User: The target is a bacterial DUF433 domain-containing protein.

Target sequence: MPARLLYNGSNEDPMPHWQPAAYKEYQWIVADPQLLGGKLAIRGTRLAVSLILECLAGGMTLDDIDQSFDCDFPRQALPEVLKVASEFTDSFHVAA

Starting nanobody: EVQLVESGGGVVQPGGSLRLSCAASGFILELSATSWVRQAPGKGPEWVSYIISKGGIIRYADSVKGRFTISRDNSKNTLYLQMNSLRPEDTALYYCAKPGLLRYDRGDELSSQGTLVTVSS

Here is the predicted structure of the unmutated complex.
């Protein structure tokens, strides 16, 4: 089991070079049961797509996200975050 | 030097309350995302609550919603977790964490040592 599964893992043994599974053909969106319980996440981070959307909706800039999480948020991921959100909302409809 | 020091754990009967504190030094809580995490005996870590001040974001795990309240006091640079209506399944080591190491390649995170909360009759 990779030591980085929860990104709170031990420093004792190096993990294999595990990579989370890409979501569809996205470059920056991953979906893997071993990462955040299978939530859509930003490649290279432990940040869920839904968390990024919530931060942006709260008025945060990408610099605010970097500061809040002490990270280097990959700016190229933002268009994919928005596109995947568009796909999910487009497929939703209210049933009777 | 960046440090997190927690306190407030103990033994309490079901239905009781406890307030955990986490004092931060070396960084400003108001500018950072911070969280409470717990680890029950024989289980992996479980996030409990987090607060992201810049976005006005507060979230709770479903298992604690309506019972636990995260807050902070910016003048004391201290994070709190008010735990009400405690249940035996809340028994765990509780610690606070700064998620400033959310990068894959770093492999570490800043957290406190933990304070034991035991809920039993």
């Amino acid at each position: 089991m990779p030591a980085r599964l929860l990104y709170n893992g031990s420093n004792e043994d190096p993990m294999p070079h595990w990579q989370p599974a890409a979501y569809k053909e996205y470059q920056w969106i991953v979906a893997d049961p071993q990462l955040l319980g299978g939530k859509l996440a930003i490649r290279g981070t432990r940040l869920a797509v839904s968390l990024i959307l919530e931060c942006l909706a709260g008025g945060m800039t990408l610099d605010d996200i970097d500061q809040s999480f002490d990270c280097d948020f990959p700016r190229q991921a933002l268009p994919e975050v928005l596109k995947v959100a568009s796909e999910f909302t487009d497929s939703f409809h209210v049933a009777a | 030097e960046v440090q997190l020091v927690e306190s407030g754990g103990g033994v309490v009967q079901p239905g009781g309350s406890l307030r955990l504190s986490c004092a931060a030094s070396g960084f400003i809580l108001e500018l950072s995302a911070t969280s409470w995490v717990r680890q029950a005996p024989g289980k992996g870590p479980e996030w409990v609550s987090y607060i992201i001040s810049k976005g006005g974001i507060i979230r709770y795990a479903d298992s604690v919603k309506g019972r636990f309240t995260i807050s902070r006091d910016n003048s004391k640079n201290t994070l709190y977790l008010q735990m009400n209506s405690l249940r035996p399944e809340d028994t765990a080591l509780y610690y606070c964490a700064k998620p400033g190491l959310l990068r894959y390649d770093r492999g570490d995170e800043l957290s406190s040592q933990g304070t034991l909360v035991t809920v039993s009759s």

Model: All structures and binding effects here come from a prediction model, not from laboratory measurement.

User: Is Gly55Arg with Arg106Ser favourable or unfavourable for binding? Binder Gly55 grazes target Gly58 and Met60, while Arg106 has no steady contact.

Model: Unfavourable, in the prediction. No reliable pose emerges, so contacts cannot explain the loss.

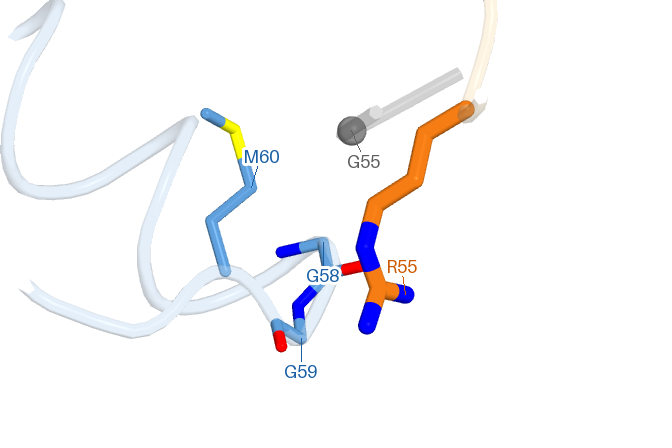
Gly55Arg overlaid on the earlier pose, with the old residue gray, the new orange, and target Gly58, Gly59 and Met60 blue. Dashes in these pictures mark polar contacts in a single prediction; a bond that most other predictions lack is treated as absent in the text.

User: I need a binder at least as good as the start. Does Ala33Lys, Lys54His and Lys98His clear that bar? Ala33 shares a backbone hydrogen bond with target Ser68 and touches Phe69. Lys54 meets target Met60 and salt-bridges Asp64, and Lys98 grazes target Asp70.

Model: No, it is predicted to fall far short. The pose is uncertain, but lysine may be too long where the two backbones meet.

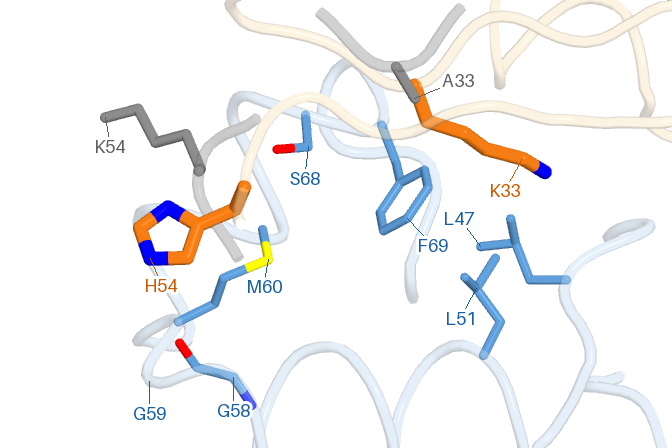
Lys54His and Ala33Lys, with target Met60, Ser68 and Phe69.

User: In what direction, if any, would Leu31Thr, Ser32Ile and Ala33Leu move binding? All three original residues touch target Ser68, the first two only faintly.

Model: Downward, by prediction, with no dependable pose. Crowding at binder position 33 is again possible.

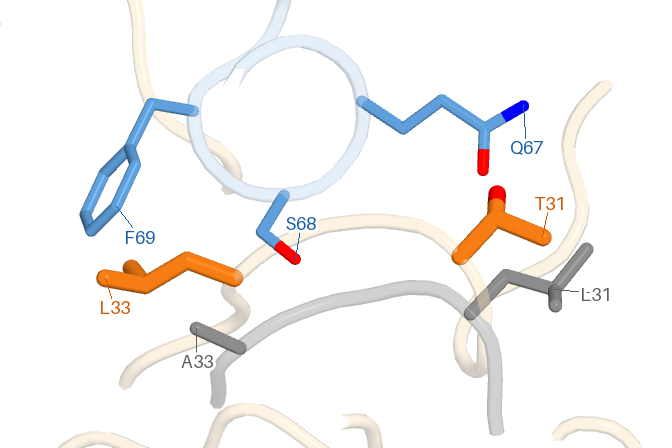
Ala33Leu and Leu31Thr, with target Gln67, Ser68 and Phe69.

User: Is Ile52Phe with Arg59Ile favourable or unfavourable? Ile52 rests against target Met60 and Phe69, and Arg59 salt-bridges target Glu54.

Model: The prediction is unfavourable. The variant cannot be placed confidently, though isoleucine cannot form that salt bridge, and phenylalanine may fit the hydrophobic patch poorly.

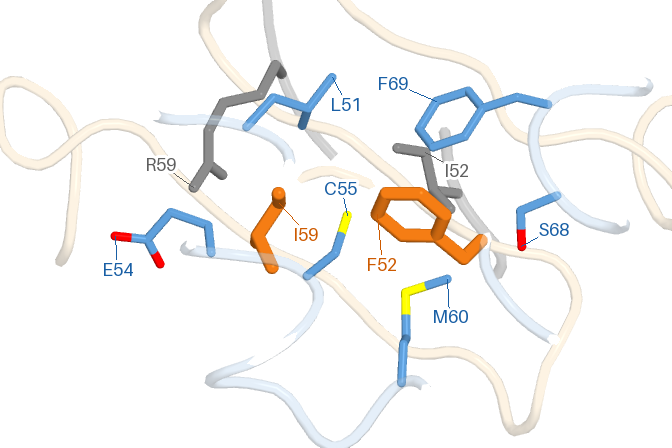
Ile52Phe and Arg59Ile, with target Glu54, Met60 and Phe69.

User: Does a variant with Gly55Gln, Ile57Val and Leu101Pro at least match the start? Gly55 brushes target Gly58 and Met60, Ile57 touches target Glu54 and Cys55, and Leu101 grazes target Phe69.

Model: Yes, it is predicted to surpass it and becomes the current lead. In a shifted pose, Gln55 hydrogen-bonds to target Asp64 and the Gly59 backbone, while Val57 also reaches target Gly58 and Met60. These gains may outweigh binder Lys54 losing its salt bridge, but no substitution earns the credit alone.

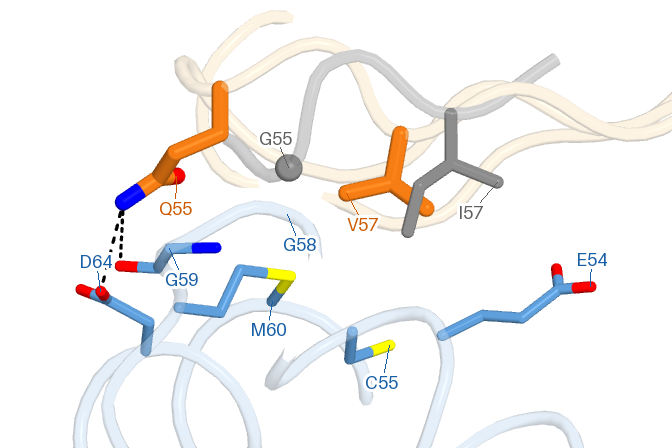
Ile57Val and Gly55Gln, with target Cys55, Gly59, Met60 and Asp64.

User: Which way would Ala33Ile, Tyr50Ile and Leu102Phe move binding? Ala33 bonds to target Ser68, Tyr50 lies against target Leu51, and Leu102 against target Leu47 and Phe69.

Model: Sharply downward, the model suggests. With no trustworthy pose, the cause is unclear, though hydrophobic character alone seems insufficient.

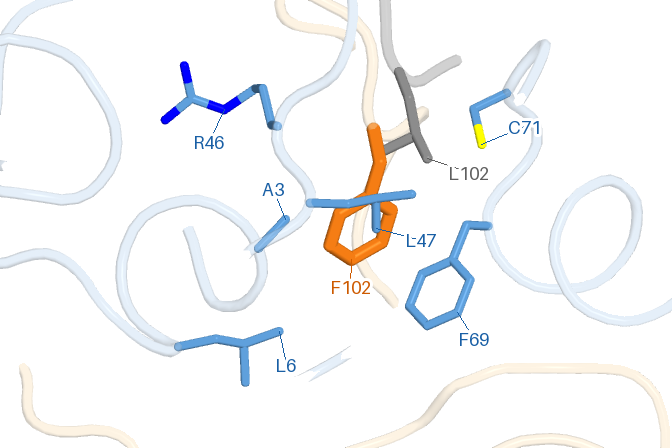
Leu102Phe, with target Arg46, Leu47 and Phe69.

User: Is Ala33Arg with Tyr50Phe favourable or unfavourable? The alanine meets target Ser68 and Phe69, and the tyrosine target Leu51.

Model: Strongly unfavourable, as computed, and the pose is unresolved. Arginine may obstruct the backbone pairing, and the missing hydroxyl could also matter.

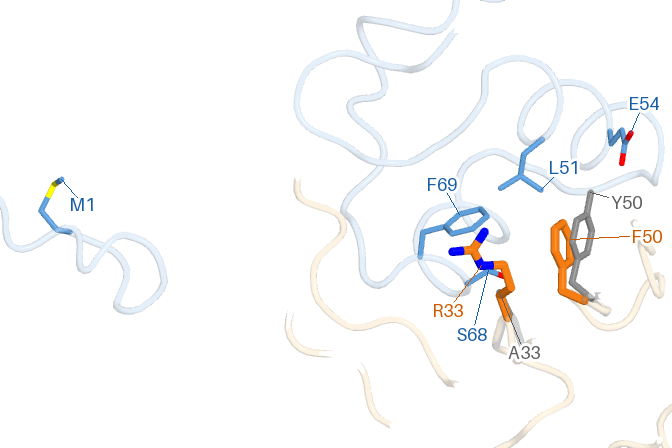
Ala33Arg and Tyr50Phe, with target Leu51, Glu54, Ser68 and Phe69.

User: Does Ser32Thr with Ile52Val hold level with the current lead? Ser32 skims target Ser68, and Ile52 contacts target Met60 and Phe69.

Model: No, its predicted binding falls short. The pose moves, yet both positions keep their partners, so the contacts offer no clear explanation.

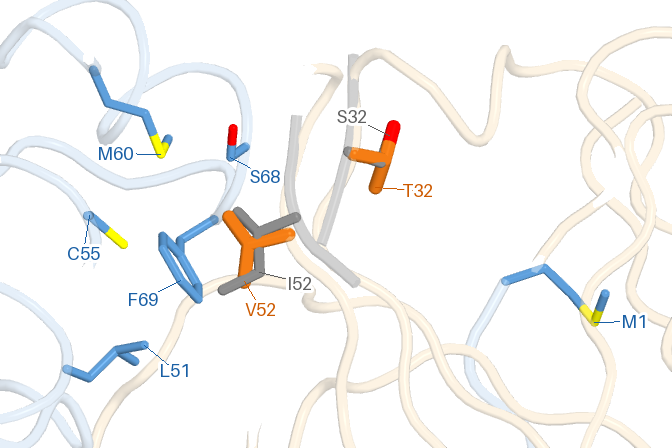
Ile52Val and Ser32Thr, with target Met60, Ser68 and Phe69.

User: Where would Leu31Tyr, Ser32Arg and Ile52Leu take binding? The original residues touch target Gln67, Ser68 and the Met60/Phe69 patch, respectively.

Model: Far downward, in the model. No pose is convincing, but added bulk or altered branching might spoil the fit.

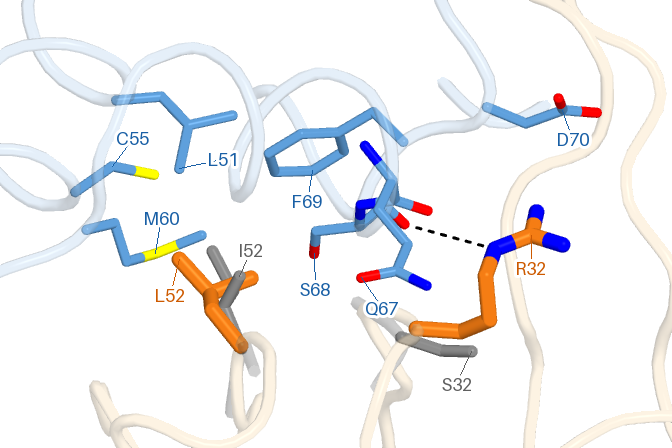
Ile52Leu and Ser32Arg, with target Met60, Ser68 and Phe69.

User: Is Ser53Gly with Arg106Gly favourable or unfavourable? Ser53 touches target Met60, and Arg106 has no stable partner.

Model: Favourable, by prediction, making this the current lead. Gly53 and Gly106 only brush target Ser68 and Arg46, respectively, but the binder resettles. Its Lys98 salt-bridges target Asp70, and its Tyr104 backbone hydrogen-bonds to target Arg46. Added flexibility, or less positive charge near that arginine, may allow this.

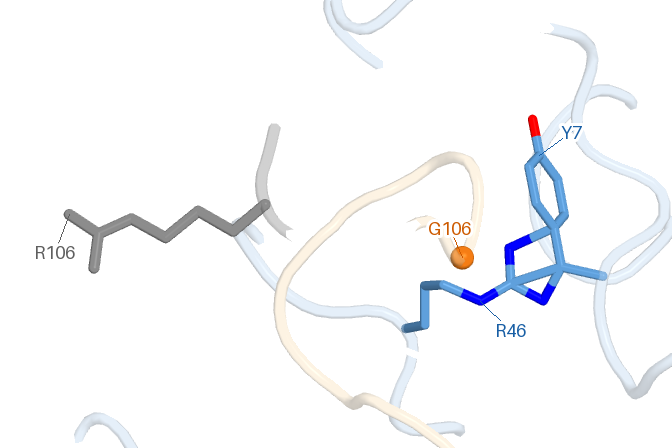
Arg106Gly, with the old binder overlaid on the new pose beside target Tyr7 and Arg46.

User: Does a variant with Ile52Phe, Gln55Tyr and Val57Ile clear the new bar? All three existing residues touch target Met60, and Gln55 hydrogen-bonds to target Asp64.

Model: No, it is expected to fall far short. The pose is uncertain, but three larger side chains may overcrowd one patch.

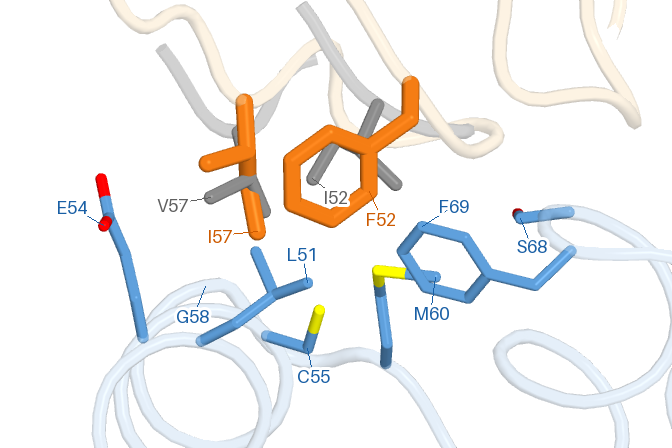
Ile52Phe and Val57Ile, with target Cys55, Met60 and Phe69.

User: In what direction would Tyr50Phe with Arg59Lys move binding? Both existing residues engage target Glu54, by hydrogen bond and salt bridge respectively, and Tyr50 touches target Leu51.

Model: Downward, as modelled. The pose shifts, Phe50 loses steady contact, and Lys59 only skims target Ser50, Leu51 and Glu54. The bridge to target Asp70 also goes. Keeping a ring and a charge apparently does not replace the hydroxyl and guanidinium groups.

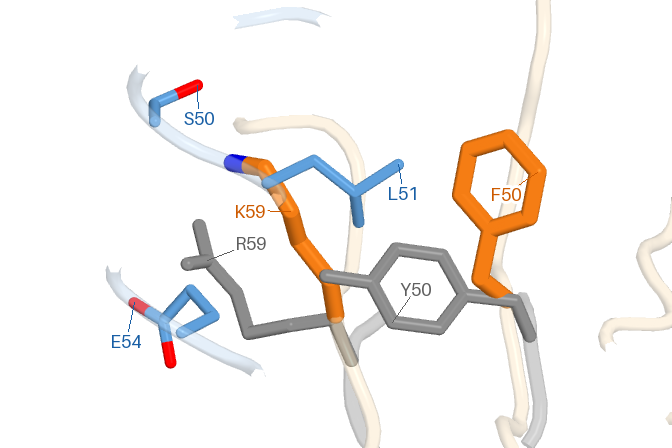
Arg59Lys and Tyr50Phe, with target Ser50, Leu51 and Glu54.

User: Is Pro99Trp with Leu102His favourable or unfavourable? Pro99 has no steady contact, and Leu102 now grazes target Gly44 and Cys71.

Model: Neither; it looks neutral in the prediction, so the current lead stays. In an altered pose, Trp99 meets target Leu6, Tyr7, Leu47, Leu51 and Phe69, and His102 meets target Thr45 and Leu47. Losing the Asp70 bridge and binder Pro101's backbone bond to target Arg46 may cancel that extra packing.

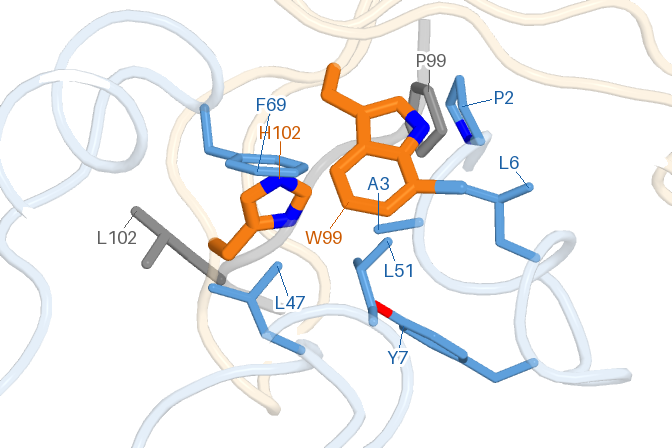
Pro99Trp and Leu102His, with target Leu6, Tyr7, Leu47 and Phe69.

User: Is Ala33Ile with Tyr50Val at least as good as the current lead? Ala33 contacts target Ser68 and Phe69, and Tyr50 target Leu51 and Glu54.

Model: No, predicted binding is far weaker. Ile33 keeps alanine's contacts, but Val50 has no steady partner. The binder shifts, losing Pro101's contacts and bringing Arg59 near the like charge of target Lys39. Valine may be too short to replace tyrosine.

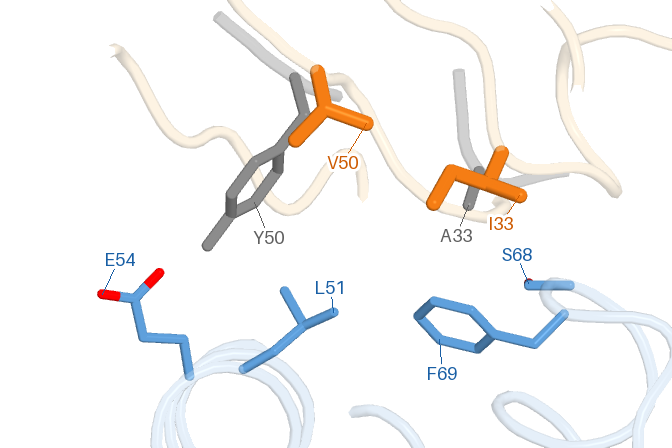
Ala33Ile and Tyr50Val, with target Leu51, Glu54, Ser68 and Phe69.

User: Which way would Ile52Leu, Gln55Leu and Ala97Val move binding? Ile52 touches target Cys55, Met60 and Phe69, Gln55 bonds to target Asp64, and Ala97 has no regular partner.

Model: Steeply downward, by prediction. Leu52 moves to target Glu54 and Cys55, and Leu55 forms a backbone bond with target Gly58. Both leave Met60, and the bonds to target Asp64 and Asp70 disappear, probably costing more than is gained.

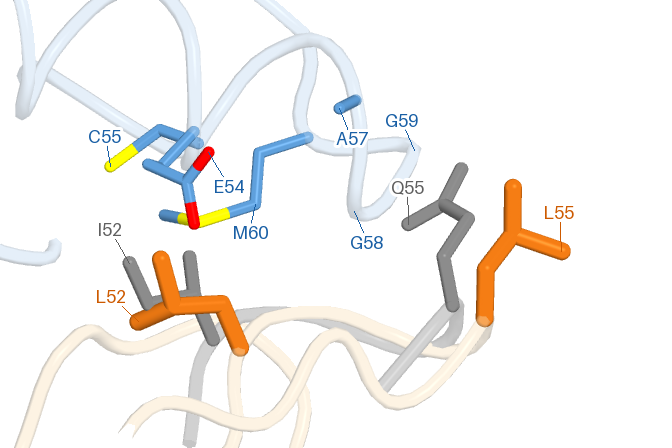
Ile52Leu and Gln55Leu, with the old binder overlaid on the new pose beside target Cys55, Gly58 and Met60.

User: Are Ala33Tyr, Tyr50Met and Leu102Phe together favourable or unfavourable? Ala33 bonds to target Ser68 and Tyr50 to target Glu54, while Leu102 brushes target Gly44 and Cys71.

Model: Very unfavourable, as computed. Tyr33 loses the backbone bond, and Met50 merely grazes target Tyr7. Phe102 takes over binder Pro101's contacts with target Arg46 and Leu47, suggesting that the loop has slipped.

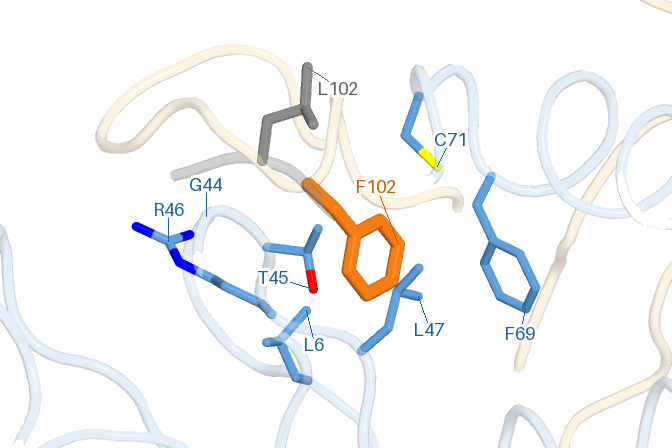
Leu102Phe, with target Arg46, Leu47 and Phe69.

User: Does a variant with Ala33Asn, Ile52Trp and Val57Met measure up? Ala33 pairs with target Ser68, while Ile52 and Val57 share target Cys55 and Met60.

Model: No, it is predicted to fall far below the current lead. There is no reliable pose, but all three side chains grow, so crowding is plausible.

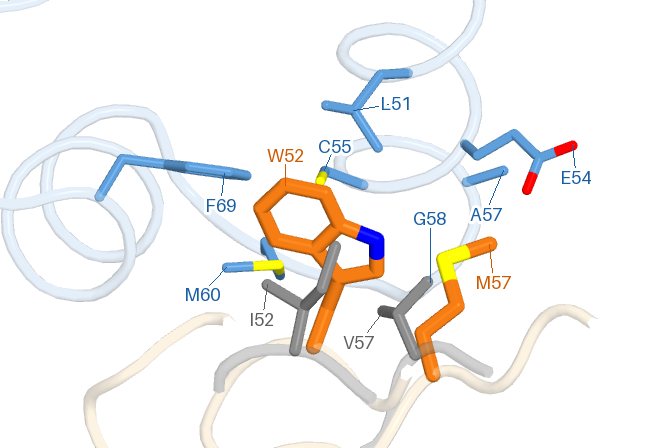
Ile52Trp and Val57Met overlaid on the earlier pose, with target Cys55, Met60 and Phe69.

User: In what direction would Leu31Thr, Thr34Met and Leu102Tyr move binding? Leu31 touches target Gln67, Thr34 has no steady contact, and Leu102 skims target Gly44 and Cys71.

Model: Upward, in the model, and this becomes the current lead. Thr31 keeps the same partner, and Met34 gains none. Tyr102 hydrogen-bonds to the target's Asp72 backbone and, along with binder Pro101, settles against target Cys71. Its ring and hydroxyl offer a plausible explanation, though the substitution is not isolated.

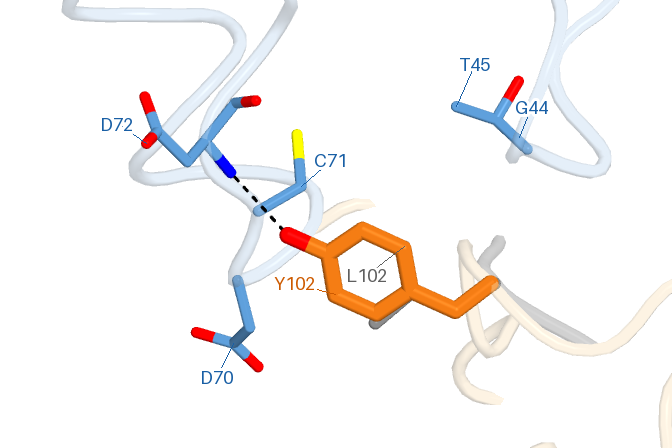
Leu102Tyr, with target Gly44, Cys71 and Asp72.

User: Is Gln55Tyr with Pro101Leu favourable or unfavourable? Gln55 touches target Met60 and bonds to Asp64. Pro101 pairs backbones with target Arg46 and rests against Leu47, Phe69 and Cys71.

Model: Strongly unfavourable, by prediction. Tyr55 still touches target Met60, and Leu101 meets target Arg46, Leu47 and Phe69, but both hydrogen bonds vanish. Packing alone seems unable to compensate.

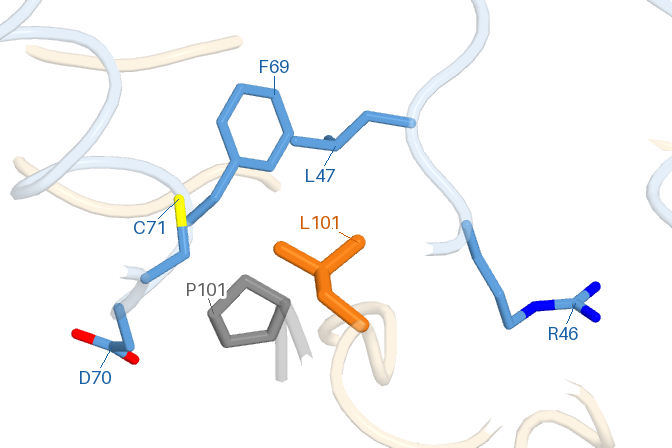
Pro101Leu, with target Arg46, Leu47, Phe69 and Cys71.

User: Which design is best overall?

Model: The current lead, which has a confident modelled interface and is predicted to bind far better than the start. It carries Leu31Thr, Thr34Met, Ser53Gly, Gly55Gln, Ile57Val, Leu101Pro, Leu102Tyr and Arg106Gly.

Final sequence: EVQLVESGGGVVQPGGSLRLSCAASGFILETSAMSWVRQAPGKGPEWVSYIIGKQGVIRYADSVKGRFTISRDNSKNTLYLQMNSLRPEDTALYYCAKPGPYRYDGGDELSSQGTLVTVSS

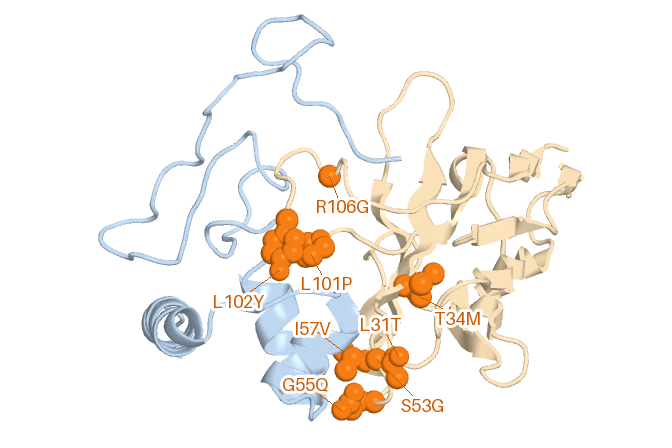
The final complex, with the target pale blue, the binder pale orange and the substituted side chains as orange spheres.

User: What does this target want from a binder?

Model: The predictions favour compact hydrophobic packing surrounded by well-placed polar groups. Binder Ile52 and Val57 supply modest, branched side chains for target Cys55 and Met60. Small Ala33 and rigid Pro101 both touch target Phe69 and pair backbones with target Ser68 and Arg46, respectively.

Around these, the model favours Gln55's amide for target Asp64, Lys98's positive charge for target Asp70, and Tyr50 and Arg59 beside target Leu51 and Glu54. Binder Tyr102 and Tyr104 combine packing with hydrogen bonds to the target's loops, at Asp72 and Gly44 respectively.

The predictions argue against enlarging binder position 33, replacing Tyr50 or Ile52, or trading hydrogen bonds for hydrophobic bulk. Because every variant combines substitutions, these preferences for individual positions remain inferences.